# A helical minibinder on an ABC transporter's auxiliary lipoprotein

The binder covered a surface of strands and loops, where exposed tyrosines lay near an acidic loop. The target was an ABC-type transport auxiliary lipoprotein component domain-containing protein from Gammaproteobacteria.

Target sequence: MRYIIGIFVLMLTACSSQPEKTYYQLPDIYQTGVSAQVTTIQSAKKPQIWVQPIRLSSMLVNAGIVYQTTDINYTVANQHLWINPLDQQLQQNLISGLTKALPGTVVANQPVEDNLAKLTVTVNYFQGRYDGQIIISGDWIYTENNKVINQPFSLVLPQTEDGYPALVRTLGQGWEQVISDIAKAIQAQY

Starting binder, 66 residues: SIELEIYRIELIEEYLDLKEEQKALFAFIKTLSSDAANYHELNMENLGIGRRMYETMQKIKEAFAQ

Modelled complex:
């Protein structure tokens, strides 16, 4: 069995040293080169959007990037890590993206105005997959005095390159799409 | 045309070769501890095969839509 011996020899020559950790941040929406938004003074008072802490499913709380190896098997990388907690990165991008998409609306993680709407986002999946695509899924709830919007999201996007950097970039693209969809739904209530 | 049929066959063969490669690599990965130094790199390589399978499948769909 020459193939078995060949495979075994390859396994014996594999380096067993542990690789250095690599840290990743989702692309910042500001880094896309978009010009600063013109601030519009609201003539009709729109509620401030008070963005709650992002709710992550338990498998996303770890520092490692999550990927599926099969339809039911999940792995958390121990050498490819988020540099800041994922929930914080998602919230920062959400605030930035909604601020750009909803001119004249104050979007913040603190209540700073009297008239408030609350936005709660839950993220269940935020991972790569064995089929070369990423999945981002969850739901969001927007509440203001007389309105409630509750919408699921589920995005599957192909990676265009191999590797962890492309995985992170594709996840970032997916999160930007979720932010855009939230902004559109809120804007439609105006 | 004969050129189109050859192209279609080559794409299918490419897809099947990638599928066998992914299956073999995944079987090898399953013999490793998750603490092995190359475990996550090999898993990412396997996901990359999946990405190339996805691309090849899109080309197949496009070629048979002509």
């Amino acid at each position: 069995m020459r193939y078995i011996i060949g495979i075994f020899v390859l396994m014996l020559t594999a380096c067993s040293s542990q690789p250095e950790k690599t840290y990743y941040q989702l692309p910042d929406i500001y880094q896309t080169g978009v010009s600063a938004q013109v601030t519009t003074i609201q003539s009709a008072k729109k509620p401030q959007i008070w963005v709650q802490p992002i709710r992550l499913s338990s498998m996303l709380v770890n520092a490692g990037i999550v990927y599926q190896t099969t339809d039911i098997n999940y792995t958390v990388a121990n050498q490819h890590l988020w540099i800041n907690p994922l929930d914080q990165q998602l919230q920062q991008n959400l605030i930035s993206g909604l601020t750009k998409a909803l001119p004249g609306t104050v979007v913040a993680n603190q209540p700073v105005e009297d008239n408030l709407a609350k936005l709660t986002v839950t993220v269940n999946y935020f991972q790569g997959r064995y089929d070369g695509q990423i999945i981002i899924s969850g739901d969001w709830i927007y509440t203001e005095n007389n309105k409630v919007i509750n919408q699921p999201f589920s995005l599957v996007l192909p990676q265009t390159e191999d590797g962890y950097p492309a995985l992170v970039r594709t996840l970032g693209q997916g999160w930007e799409q979720v932010i855009s969809d939230i902004a559109k739904a809120i804007q439609a209530q105006y | 045309s004969i050129e189109l049929e050859i192209y279609r066959i080559e794409l299918i063969e490419e897809y099947l070769d990638l599928k066998e490669e992914q299956k073999a690599l995944f079987a090898f990965i399953k013999t490793l501890s998750s603490d092995a130094a190359n475990y996550h790199e090999l898993n990412m390589e396997n996901l990359g095969i999946g990405r190339r399978m996805y691309e090849t499948m899109q080309k197949i769909k496009e070629a048979f839509a002509q």

The binder made most of its contacts through its second helix and the rest through its first. All structures and effects on binding here were computed, and none was measured in a laboratory. Each variant was built from, and compared with, the best design up to that point, called the reference.

## 1. L47I

Binder L47, in the second helix, rested against target Y67, R129 and Y130. L47I raised predicted affinity and entered the reference. Isoleucine kept Y67 and R129 but let go of Y130, while binder R51 lost target G132. The β-branched shape may have fitted better, though the contacts alone did not explain the gain.

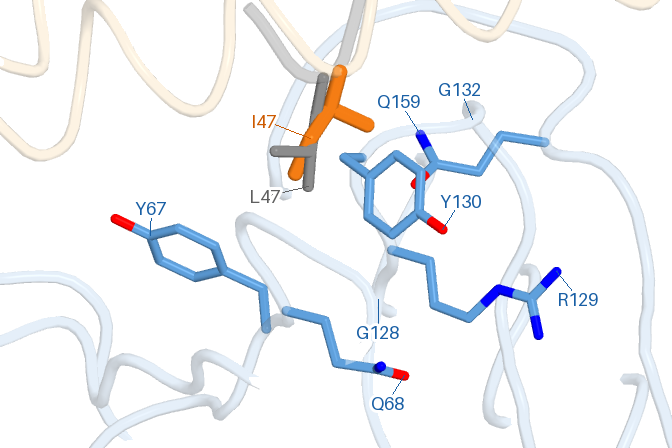
L47I near target Y67, R129 and Y130, with the old side chain gray, the new one orange and target residues blue. Only one of the repeated predictions is pictured each time, with dashes for its possible hydrogen bonds; some don't hold up in repeat predictions, and the text doesn't count them.

## 2. Q22V and M44L

In the first helix, binder Q22 hydrogen-bonded to the backbone of target Y130; in the second, M44 lay against target G163 and Y164. The pair was a large loss for predicted binding. The binder could no longer be placed reliably. Valine's side chain cannot hydrogen-bond and leucine is less pliable than methionine, so either might have been responsible.

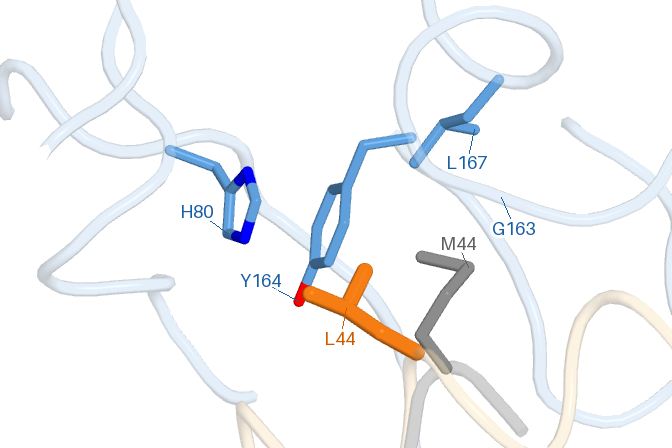
M44L overlaid on the reference pose, near target G163 and Y164.

## 3. H40L, E41Q and I47N

Along the binder's second helix, H40 touched target A77 and hydrogen-bonded to Y67 and, through its backbone, Y164. E41 hydrogen-bonded to target H80, and I47 met target Y67 and R129. With these substitutions, the modelled complex was much weaker. No dependable arrangement emerged, perhaps because polarity was removed at one site and added at a hydrophobic one.

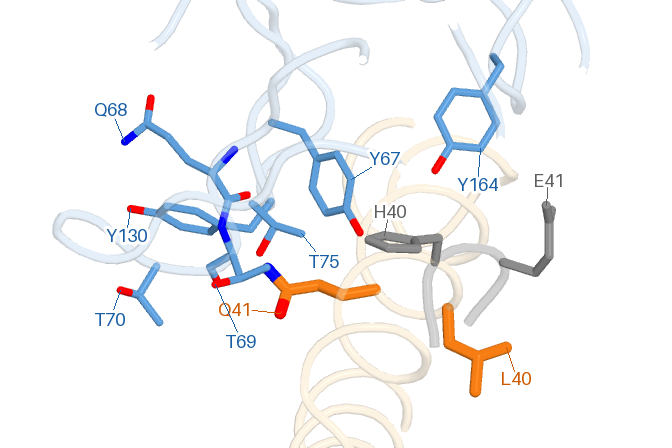
H40L and E41Q overlaid on the reference pose, near target Y67, T75 and Y164.

## 4. H40W and I47E

Binder H40 and I47 shared a partner, target Y67. Applied to the reference, H40W with I47E was predicted to disfavor binding strongly. The binder's position became uncertain. A bulky indole or a partly buried carboxylate could each have been costly.

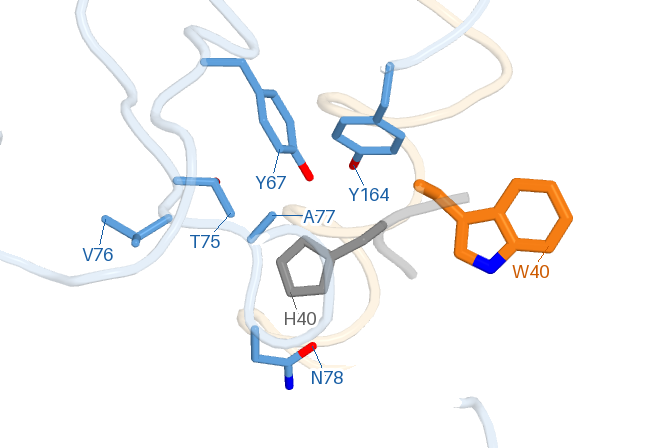
H40W overlaid on the reference pose, near target Y67, A77 and N78.

## 5. H40L, E41F and I47L

These substitutions removed the binder side chains that hydrogen-bonded to target Y67 and H80, and restored leucine beside target R129. The variant was predicted to be a far worse binder than the reference. It had no trustworthy placement, and the missing polar groups plausibly added to the cost of undoing L47I.

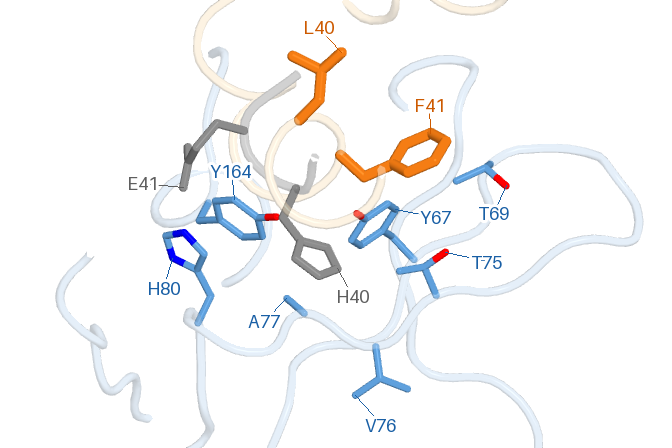
H40L and E41F overlaid on the reference pose, near target Y67, A77 and H80.

## 6. N43S and I47L

Binder N43 and I47, a helical turn apart, both leaned on target Y67. With N43S and I47L, predicted binding moved downward. Serine still touched Y67, and leucine regained target Y130. The return to leucine might have accounted for the decline, leaving serine's effect unknown.

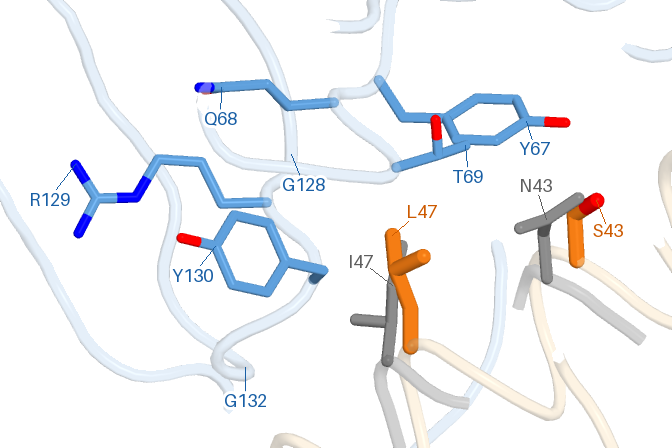
N43S and I47L near target Y67, R129 and Y130.

## 7. N43W

Binder N43 had only one target partner, Y67. N43W raised predicted affinity and joined L47I in the reference. Tryptophan kept Y67 and reached target T69, while binder R51 recovered target G132. The broad indole probably covered surface that asparagine had left open.

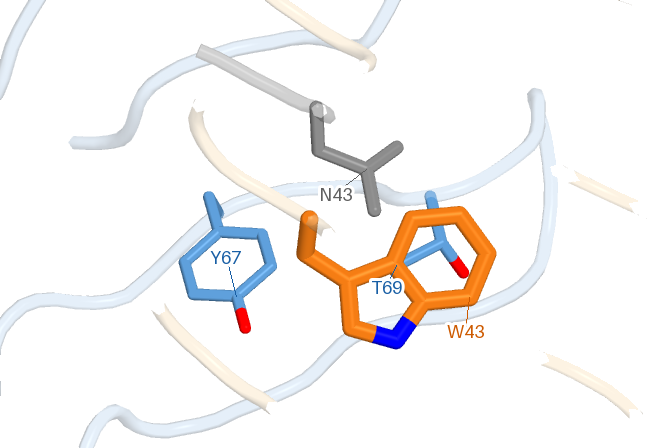
N43W beside target Y67 and T69.

## 8. Q22F and H40Y

Binder Q22 hydrogen-bonded to the backbone of target Y130, and H40 now to both Y67 and N78 of the target. The two aromatic substitutions were a large loss for computed binding. With the binder's placement unresolved, lost hydrogen bonds were only a possible explanation.

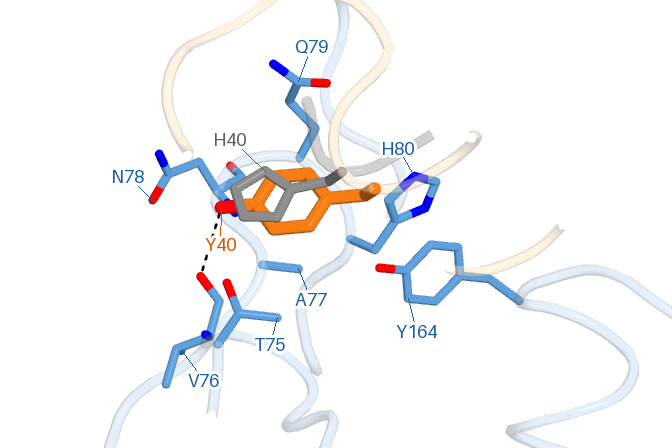
H40Y near target T75, A77, N78 and Q79.

## 9. D17E and R52M

Binder D17, in the first helix, had no lasting target contact, whereas R52, in the second, formed a salt bridge with target D162. When both substitutions were introduced, the modelled complex was much weaker. Neither new residue held a target contact, and binder R51 lost target G132. The broken salt bridge was the likelier cause, although R52M was not tested alone.

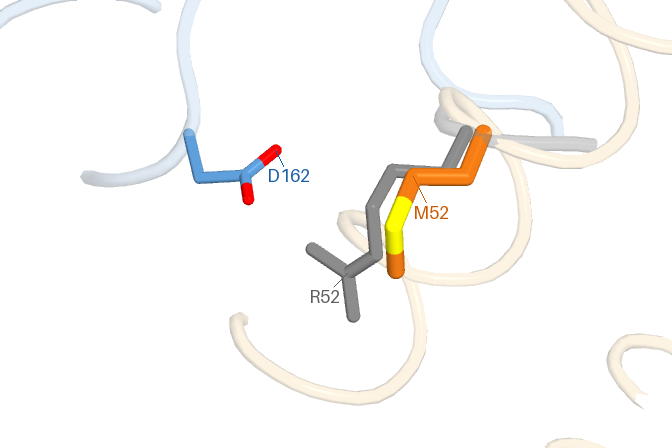
R52M near target D162.

## 10. E20L and I47D

Binder E20, in the first helix, had no regular partner on the target; I47 sat against target Y67 and R129. Applied to the reference, the pair strongly disfavored predicted binding. No convincing complex formed. Every variant with a polar residue at 47 had fared badly, suggesting a need for hydrophobic packing, though each carried other substitutions.

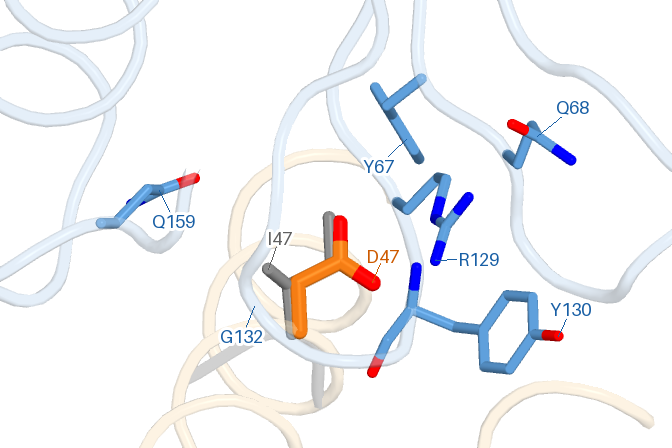
I47D overlaid on the reference pose, near target Y67, R129 and Y130.

## 11. H40Y

Binder H40, hydrogen-bonded to target Y67 and N78, was now changed alone. The variant was predicted to be about as good a binder as the reference, and was not kept. Tyrosine spread over target T75, A77, N78 and Q79, retaining hydrogen bonds to N78 and, through its backbone, Y164. The wider packing may have offset losing the Y67 bond and binder R51's contact with target G132. This also pointed to Q22F as the liability in variant 8.

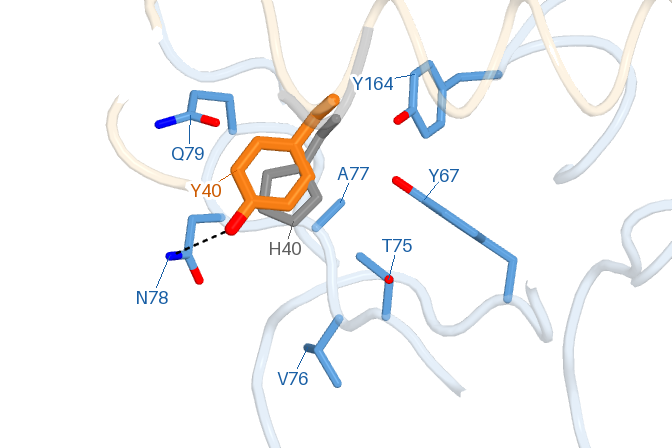
H40Y among target Y67, T75, A77, N78 and Q79.

## 12. A24M, H40L and R51S

Binder A24, in the first helix, made no consistent target contact, and H40 bonded to target Y67 and N78. R51, in the second helix, lay along target G132 and Q159 to E161, hydrogen-bonding to the T160 backbone and pairing with D162. Predicted binding went sharply downward. The binder found no reliable seat. Serine could hardly have replaced arginine's network, but H40L was also suspect, having appeared only in poor variants.

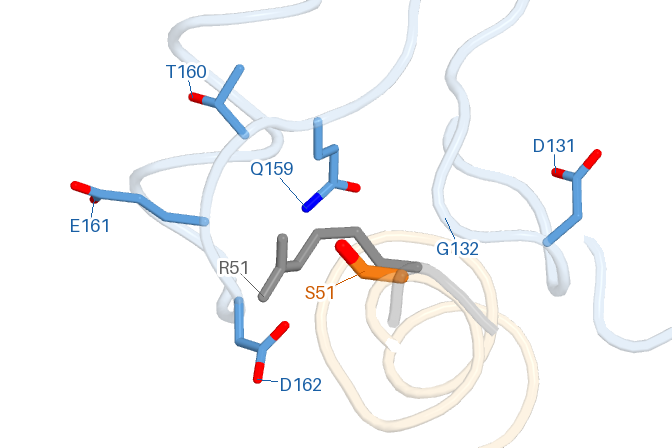
R51S overlaid on the reference pose, near target Q159, T160, E161 and D162.

## 13. N46Y

Binder N46, in the second helix, only grazed target Y130. N46Y lowered predicted affinity. The new ring settled against Y130, but binder Q22 lost its hydrogen bond to that residue's backbone, apparently an unfavorable trade.

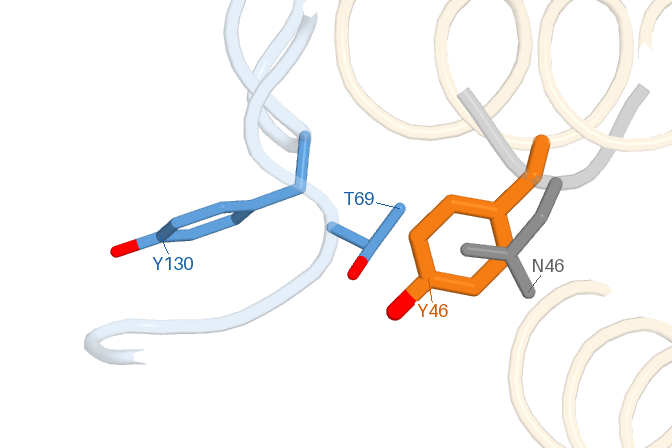
N46Y near target T69 and Y130.

## 14. Q22F, A37P and H40Y

Binder A37, in the loop between the helices, brushed target S17 and Q79; Q22 bonded to target Y130, and H40 to target Y67 and N78. The trio was a gain for predicted binding, and all three entered the reference. F22 lay against Y130, Y40 covered target T75 and A77 to Q79, and binder R51 lost its packing against target T160. P37 held no target contact, yet it alone distinguished this variant from variant 8. Proline may have stiffened the loop in a shape that accommodated the new rings.

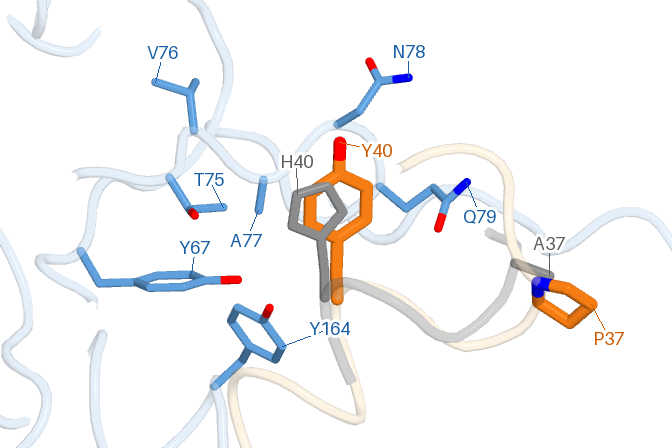
H40Y and A37P with target T75, A77, N78 and Q79.

## 15. K30E

Binder K30, in the first helix, had no persistent contact with the target. When K30E was introduced, the modelled complex was much weaker. The binder's position became indeterminate, which direct contacts could not explain. The charge reversal might have disturbed the binder's own electrostatics.

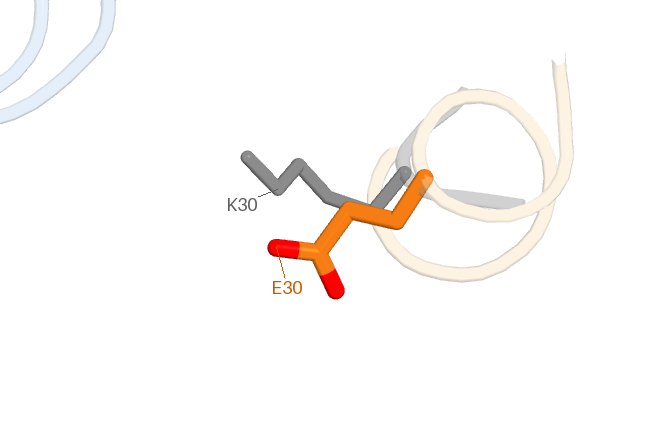
K30E, with no target residue close enough to draw.

## 16. F22W and W43F

Binder F22 touched target Y130, and W43 spanned target Y67 and T69. Applied to the reference, exchanging the rings strongly disfavored computed binding. No secure placement remained. Crowding at 22 or reduced coverage at 43 could have been the cause.

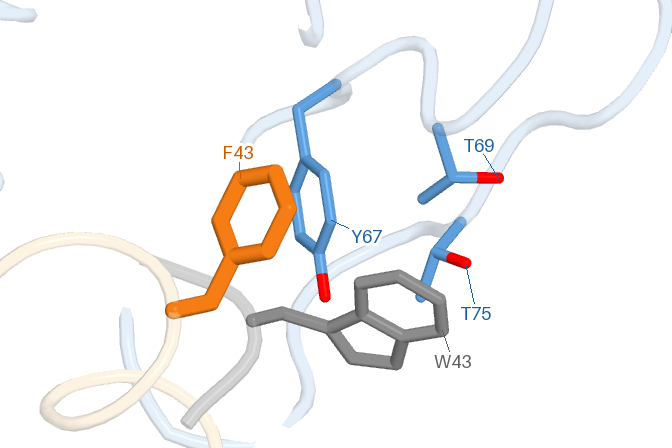
W43F near target Y67, T69 and T75.

## 17. D17E and S34D

Neither binder D17, in the first helix, nor S34, in the loop, engaged the target consistently. The variant was predicted to be a better binder than the reference, and both substitutions were kept. The new residues made no lasting target contacts either, so the benefit was presumably indirect, perhaps through loop shape or charge. D17E's presence here strengthened the case against R52M in variant 9.

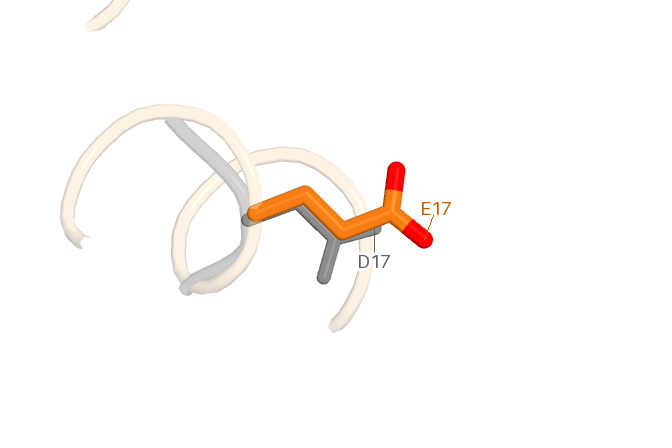
D17E, with the earlier binder overlaid on the new pose and no target residue close enough to draw.

## What the target wants from a binder

Variant 17 was the best overall, carrying D17E, Q22F, S34D, A37P, H40Y, N43W and L47I. Its predicted binding was far better than the starting design's, and its interface was modelled with confidence.

Final sequence: SIELEIYRIELIEEYLELKEEFKALFAFIKTLSDDAPNYYELWMENIGIGRRMYETMQKIKEAFAQ

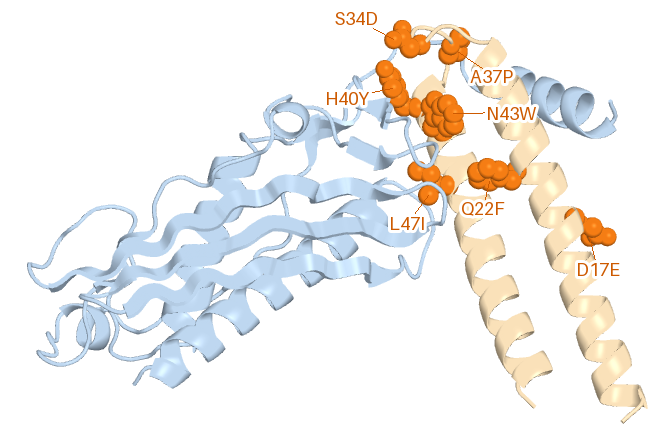
The final complex, with the target pale blue, the binder pale orange and side chains that differ from the start as orange spheres.

The predictions favored a second helix that covered target Y67 with hydrophobic side chains: tryptophan at binder position 43, methionine at 44 and isoleucine at 47. Single substitutions supported W43 and I47. On one flank, binder position 40 accepted histidine or tyrosine against the target loop around N78, and E41 hydrogen-bonded to target H80. On the other, binder R51 and R52 supplied positive charge to target D162. Binder F26, F28 and Y54 touched target T70, F8 and Q133, respectively, but were never varied.

The predictions favored phenylalanine at 22 only alongside proline at 37, and its contact with target Y130 did not persist in the final model. They disfavored tyrosine at 46 and glutamate at 30. With less certainty, since the substitutions came in groups, they also argued against polar residues at 47, leucine at 40 and removing either arginine.